# Side-chain replacements in a minibinder against the Lon N-terminal domain

The target was the N-terminal domain of Lon, an ATP-dependent protease, from Roseiflexus castenholzii.

Target sequence: LPILPLNNVVLFPGMFLPLVVSGDTWVKLVDEAALATKMVGVFMRTQPGEGFDPLALARTGAVALIVRMLRLPHGAVQILVQGQARIQIRQLIVTEPYPQARVAIHRDPAVLSVEVSGLARAALAAFQQIIQLSPTLPDELAIVAANTAQPGMLADLIAANLNLKPEDQQLVLDTLDVQERLRQVLSFLERER

Starting minibinder, 63 residues: MEFENPEDQIKMIKEMIKDLKKELRETDDPEEKKLLLRMIGYFAIKVKILERIIELEKKEKEQ

Backbone model:
């Protein structure tokens, strides 16, 4: 899987992210992926930069589908990606012409406990209250949240929309256990009240 | 891999929504329509959030 490092942004499964990709390495990565599988692994850097350092990537990233691509002036490329699932690097295969790695894919369980269901209802209720009082969050977001049946996806939706620091969003992405992820977002929701 | 300022993000996203709506009118594939509607909805919410953030920042600076 081609690995595309990001600065100061986290992609969650199911979410869309527009990116401007520049530099010969990364444009080549995107161009070749678009002609093949259309899949890239995105990981936030632990420190913003332009290169690739496997020791300076977040532990968890997302496998993303390239859904749109537009060439820009000066050799840059604008892409729209959709997060598909959480991934972790298992083995770096090559670094030239761009990094490629074997990844483990982590998906939320299809069947979740009664405790998880209770936490999801509490998170939804708290999020809906935040939206009602928020000067920035539109009411339509409450409808989207109410229609998000999967508890792990609900946690991700909340984390993506609470205007958290990238480091705090990354903590949520790093949390593979859905119950613990919901507890994290409930904690963030209480901080916003 | 640049994160653009909020005003430039809004412009880019609004153009993207316009293009997605055009594609929606031209496609007959039910699964493609479903994806296009999800993208349009997602980005419409994103634009509203960004516009409201900019408005709040202007009010804070005018104080």
């Amino acid at each position: 899987l081609p690995i595309l490092p990001l600065n100061n942004v986290v992609l969650f499964p199911g979410m869309f992210l527009p990116l401007v990709v520049s530099g010969d390495t990364w444009v080549k990565l995107v161009d070749e992926a678009a002609l093949a599988t259309k899949m890239v692994g995105v990981f936030m850097r632990t420190q913003p930069g332009e290169g690739f350092d496997p020791l300076a990537l977040a532990r968890t990233g997302a496998v993303a589908l390239i859904v749109r691509m537009l060439r820009l002036p000066h050799g840059a490329v604008q892409i729209l990606v959709q997060g598909q699932a959480r991934i972790q690097i298992r083995q770096l295969i090559v670094t030239e012409p761009y990094p490629q790695a074997r990844v483990a894919i982590h998906r939320d369980p299809a069947v979740l406990s009664v405790e998880v269901s209770g936490l999801a209802r509490a998170a939804l209720a708290a999020f809906q209250q935040i939206i009602q009082l928020s000067p920035t969050l539109p009411d339509e977001l409450a409808i989207v949240a109410a229609n998000t049946a999967q508890p792990g996806m609900l946690a991700d939706l909340i984390a993506a929309n609470l205007n958290l620091k990238p480091e705090d969003q990354q903590l949520v992405l790093d949390t593979l256990d859905v119950q613990e992820r919901l507890r994290q977002v409930l904690s963030f929701l209480e901080r916003e009240r | 891999m640049e994160f653009e300022n909020p005003e430039d993000q809004i412009k880019m996203i609004k153009e993207m929504i316009k293009d997605l709506k055009k594609e929606l009118r031209e496609t007959d594939d039910p699964e493609e329509k479903k994806l296009l509607l999800r993208m349009i909805g997602y980005f419409a919410i994103k634009v509203k959030i960004l516009e409201r953030i900019i408005e709040l920042e202007k009010k804070e600076k005018e104080q």

The target site comprised a strand surface bearing Met15, Phe16, Pro18, Arg68 and Leu80, and a loop from Pro135 to Pro138 followed by helical Glu140. The binder's first helix lay against the strands, while its second spanned both regions. All structures and binding outcomes here were computed, and none was measured experimentally. Each trial modified the parent, meaning the best design up to that point.

## 1. M12L/L35I/F43V/K48G

The M12L/L35I/F43V/K48G variant was a poorer predicted binder than the starting design. Leu12 exchanged target Pro18 for Leu72, Ile35 lost target Phe16, and Val43 kept target Leu80 but reached neither Phe16 nor Pro18. Gly48 could not form the salt bridge to target Glu140, and binder Tyr42 lost its hydrogen bond to the Phe16 backbone. Any of these losses may have contributed.

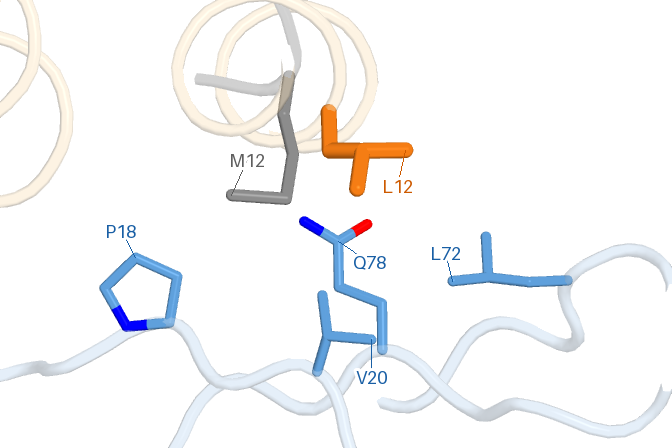
M12L with target Pro18, Val20, Leu72 and Gln78; in the close-ups, old side chains are gray, new ones orange and target residues blue. In every panel, a dashed line is a polar contact in that particular model; the description keeps to bonds found in a majority of the models.

## 2. F43K/R52G

F43K/R52G was predicted to be severely damaging, and the variant could not be placed reliably. In the parent, Phe43 touched target Phe16, Pro18 and Leu80, while Arg52 lay along the target loop and hydrogen-bonded to the Leu137 backbone. A charge on a hydrophobic patch and the loss of the arginine side chain were both plausible causes.

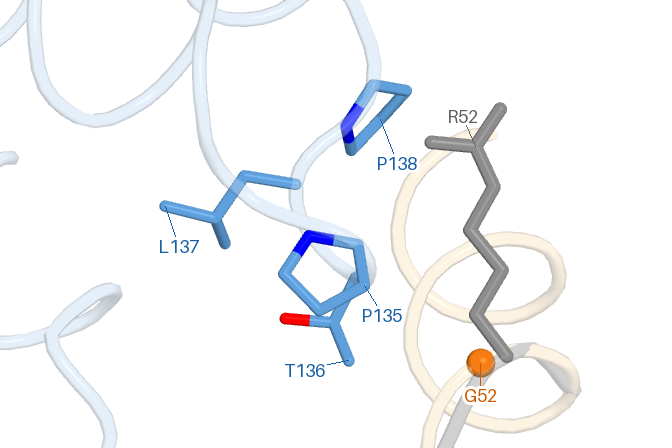
R52G laid onto the parent's pose, with target Pro135 to Pro138.

## 3. I13Y/L35F

With I13Y/L35F, predicted affinity was higher, and this variant became the parent. Tyr13 reached target Pro18, where isoleucine had made no persistent contact. Phe35 kept target Phe16 and added Val67 and Gln82. The larger rings may have covered more of the strands, outweighing a lost backbone hydrogen bond from binder Met1 to target Val20, but their contributions were not separated here.

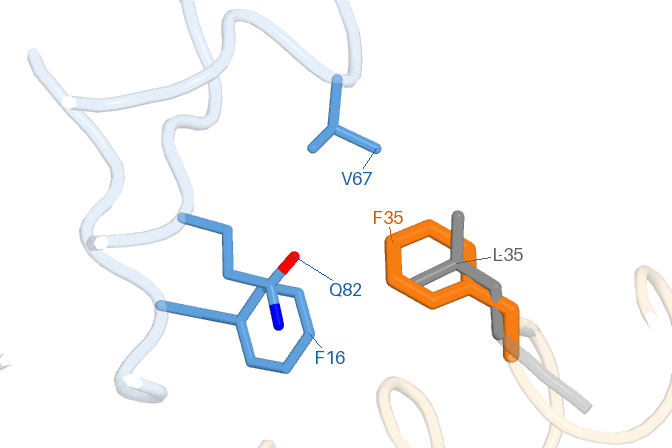
L35F with target Phe16, Val67 and Gln82.

## 4. K48N

K48N was predicted to be deleterious and was not kept. Asn48 still touched target Pro138 but lost the salt bridge to Glu140. Binder Arg38 also lost a hydrogen bond to the target Gly14 backbone. A long, positive side chain probably suited the acidic Glu140 better than a short, neutral amide.

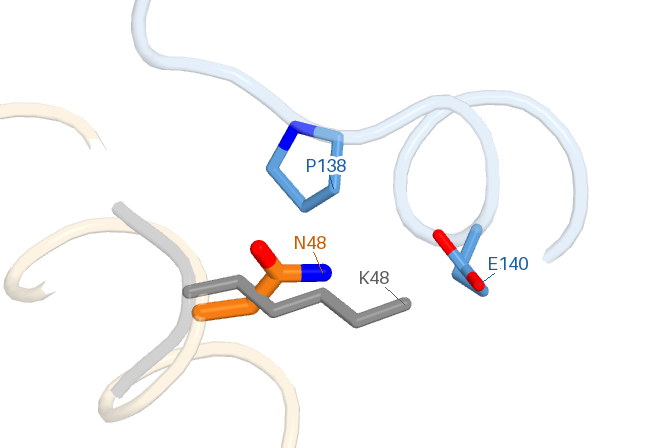
K48N with target Pro138 and Glu140.

## 5. Q9E/M12H/E23D/L56V

Q9E/M12H/E23D/L56V gave a better predicted binder, and all four replacements were carried forward. Glu9 stayed clear of the target, and His12 only grazed target Pro18 and Gln78. Asp23 preserved the salt bridge to target Arg68, and Val56 the contact with target Pro135. Elsewhere, binder Leu20 gained target Arg68 and binder Phe43 gained target Pro18, which Tyr13 lost. These shifts did not single out a cause.

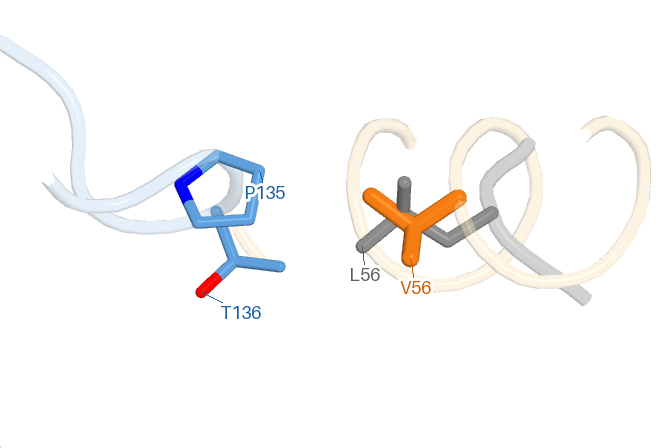
L56V with target Pro135 and Thr136.

## 6. I49L

Predicted affinity was lower with I49L, so Ile49 stayed. Leucine retained target Leu137 and Pro138 and added Thr136, but binder Arg52 lost contact with target Pro135 and Pro138. Moving the side-chain branch point may have disturbed the fit of neighboring residues against the loop.

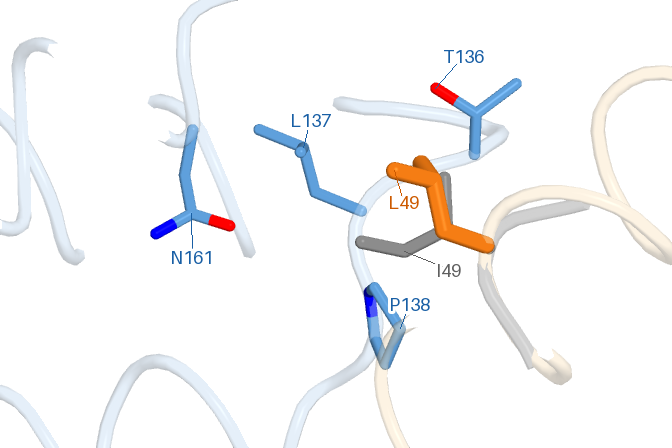
I49L with target Thr136, Leu137, Pro138 and Asn161.

## 7. Y42M

Y42M made a much poorer predicted binder and was discarded. Methionine still touched target Met15 and Phe16 but lacked tyrosine's hydrogen bond to the Phe16 backbone, and binder Phe43 lost target Pro18. New contacts elsewhere did not compensate. The missing ring, the missing hydroxyl or both could have accounted for the result.

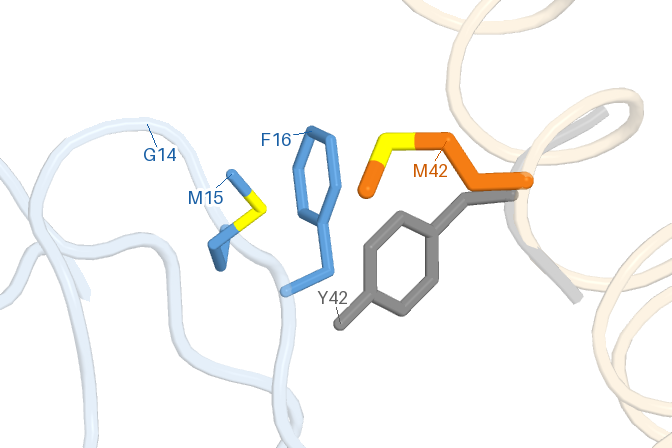
Y42M with target Gly14, Met15 and Phe16.

## 8. Y42D/K48Q

The pair Y42D/K48Q was predicted to be strongly deleterious, and no dependable complex emerged. Aspartate put a short, charged group where a ring had met target Met15 and Phe16, while glutamine removed the charge paired with target Glu140. Both positions had been sensitive individually, so both probably contributed.

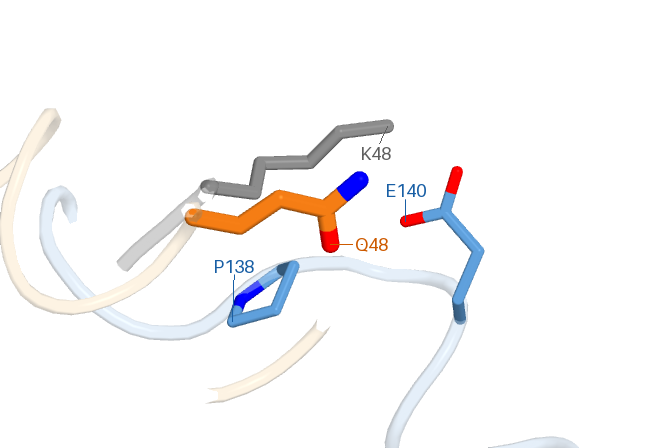
K48Q with target Pro138 and Glu140.

## 9. Y42F

Y42F was predicted to be neutral, and the parent kept Tyr42. Phenylalanine maintained the contacts with target Met15 and Phe16 without the hydrogen bond. Methionine had also lacked that bond yet fared far worse, which suggested that the flat, rigid ring mattered more than the hydroxyl.

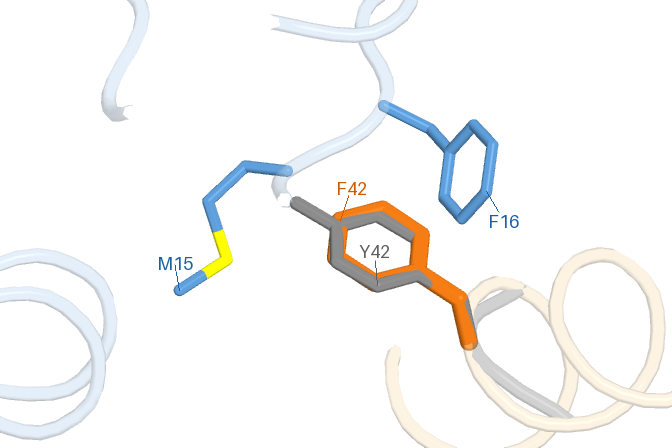
Y42F with target Met15 and Phe16.

## 10. L20D/D23T/Y42I/F43L

For L20D/D23T/Y42I/F43L, predicted affinity was far lower, and the binding mode was uncertain. The first two replacements altered the leucine and the salt-bridging aspartate that had engaged target Arg68. The other two removed the rings around target Phe16. Losing the ring at 42 might have sufficed, given Y42M, but the effects were not separable.

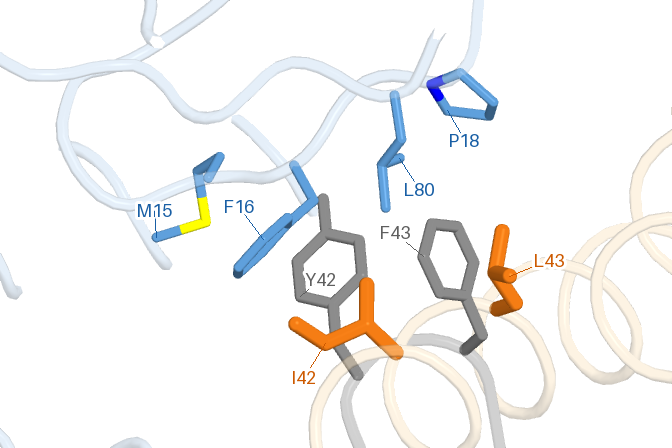
Y42I/F43L with target Met15, Phe16, Pro18 and Leu80.

## 11. F35L

The reversion F35L was predicted to be tolerated, with no clear gain, so Phe35 remained. Leucine held target Phe16 and Val67 but lost Gln82, while binder Met39 gained target Leu80. A ring at 35 thus seemed dispensable in this parent, which argued against crediting trial 3 to L35F alone.

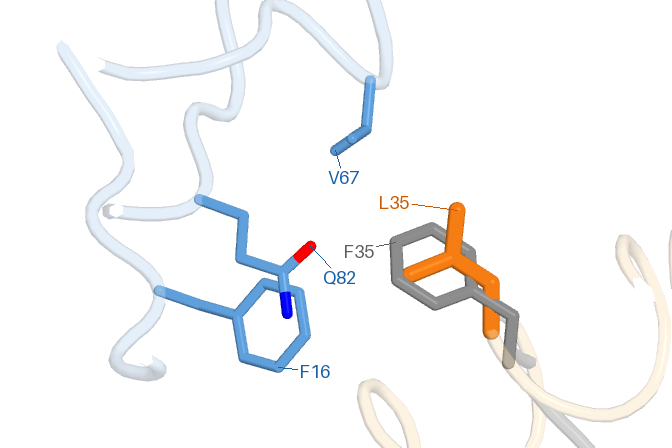
F35L with target Phe16, Val67 and Gln82.

## 12. D19E/F43N/I45V/K48N

D19E/F43N/I45V/K48N yielded a far poorer predicted binder whose placement was unreliable. In the parent, Asp19 had only brushed target Arg68, and Ile45 and Lys48 had both met target Glu140. K48N was already unfavorable alone, and a polar Asn43 facing target Phe16, Pro18 and Leu80 may have added to the penalty.

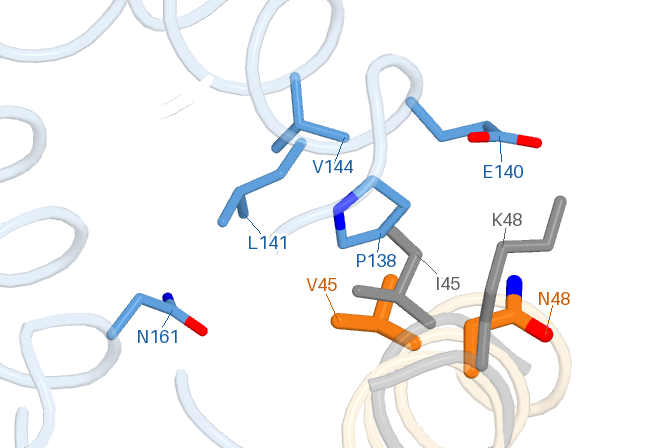
I45V/K48N laid onto the parent's pose, with target Pro138, Glu140, Leu141, Val144 and Asn161.

## 13. M39I

M39I was predicted to be beneficial and entered the parent. Isoleucine kept methionine's contact with target Phe16 and added Leu80, although binder Arg52 lost target Pro135. The branched, less flexible side chain may have fitted this hydrophobic surface more snugly. Reaching Leu80 was probably not the whole explanation, since Met39 had done so in trial 11 without net benefit.

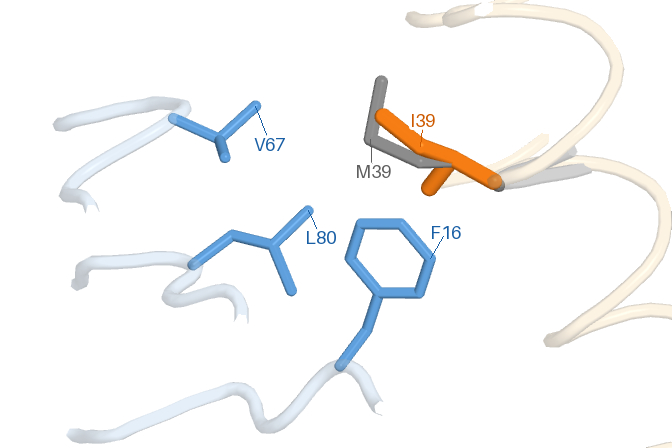
M39I with target Phe16, Val67 and Leu80.

## 14. E55K

E55K left predicted affinity essentially unchanged and was not adopted. Neither glutamate nor lysine made lasting contact with the target, which probably explained why a full charge reversal mattered so little.

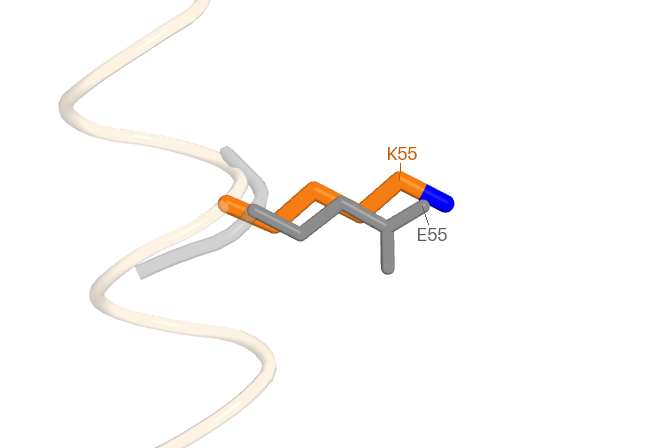
E55K, with no target residue near enough to be drawn.

## 15. D23M/I39F

D23M/I39F was predicted to be highly damaging, and no trustworthy binding mode was obtained. Met23 could not supply the salt bridge to target Arg68, and Phe39 may have been too bulky for the space beside target Phe16 and Leu80. Either could have been responsible.

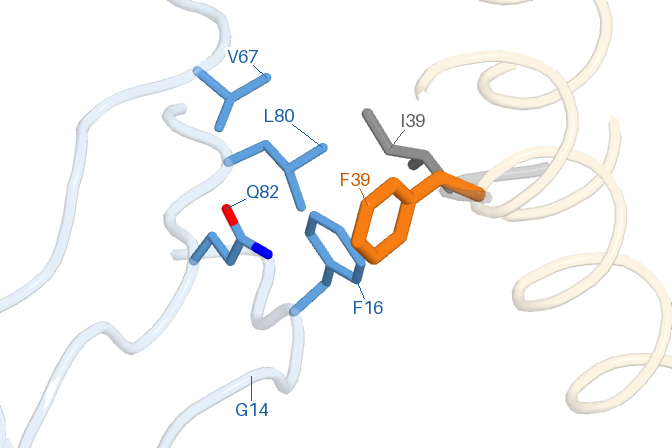
I39F laid onto the parent's pose, with target Gly14, Phe16, Val67, Leu80 and Gln82.

## 16. H12A/F43L/R52L/I53H

Predicted affinity was much lower with H12A/F43L/R52L/I53H. Leu43 retained only target Leu80, and Leu52 stayed against the loop but lost the hydrogen bond to the target Leu137 backbone. Ala12 remained peripheral, and His53 kept target Thr136. Binder Tyr42 also lost its hydrogen bond. The changes at 43 and 52 were the likeliest causes, and new contacts near the binder's N-terminus did not offset the losses.

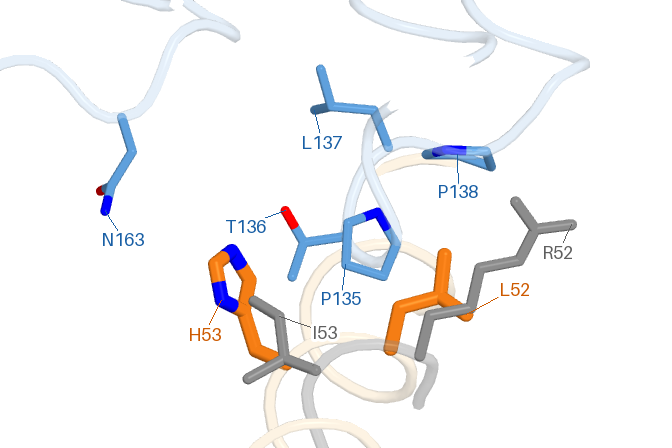
R52L/I53H with target Pro135 to Pro138 and Asn163.

## 17. R38N/I45V/K48N/I49V

R38N/I45V/K48N/I49V was a much poorer predicted binder, with no well-defined position on the target. Arg38 had made only glancing contacts with target Gly14, Phe16 and Gln82. The other three replacements shortened side chains that had met target Leu137, Pro138 or Glu140, probably compounding the lost salt bridge with looser packing.

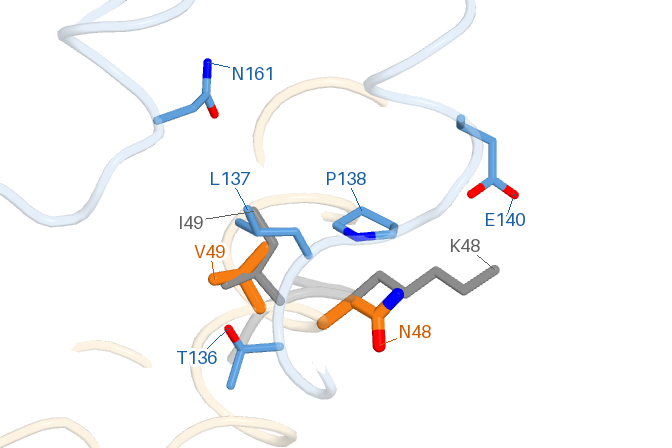
K48N/I49V with target Thr136, Leu137, Pro138, Glu140 and Asn161.

## Final design

The best design came from trial 13 and carried Q9E/M12H/I13Y/E23D/L35F/M39I/L56V. It was a far better predicted binder than the starting design, and its interface was modelled with confidence.

Final sequence: MEFENPEDEIKHYKEMIKDLKKDLRETDDPEEKKFLLRIIGYFAIKVKILERIIEVEKKEKEQ

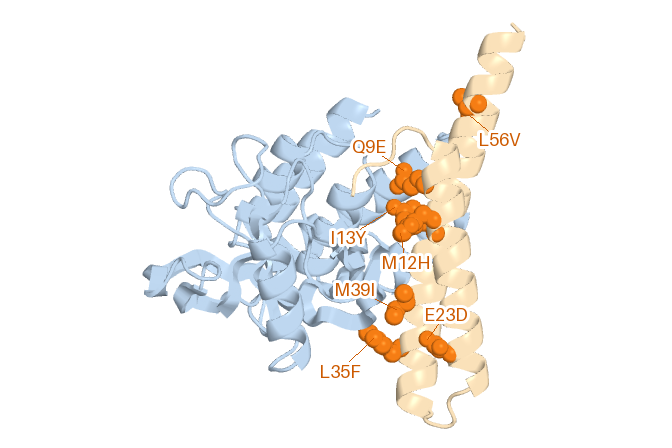
The final complex, with the target pale blue, the binder pale orange and side chains that differ from the start as orange spheres.

## What the predictions favored

On the strands, the predictions favored a hydrophobic cluster around target Phe16: an aromatic ring at binder position 42, isoleucine over methionine at 39, and phenylalanine or leucine at 35. Phe43 also appeared important, although it was only replaced alongside other residues. At the target loop and the adjoining Glu140, they favored Lys48 for its salt bridge and isoleucine over leucine at 49. Combined replacements gave weaker support for keeping Arg52 against the loop backbone and an acidic residue at 23 opposite target Arg68.

The changes to avoid were removing the ring at 42 or the charge at 48, and probably placing smaller or polar residues at 43. Added contacts alone did not ensure higher predicted affinity, and reversing the charge at the noncontacting position 55 made little difference.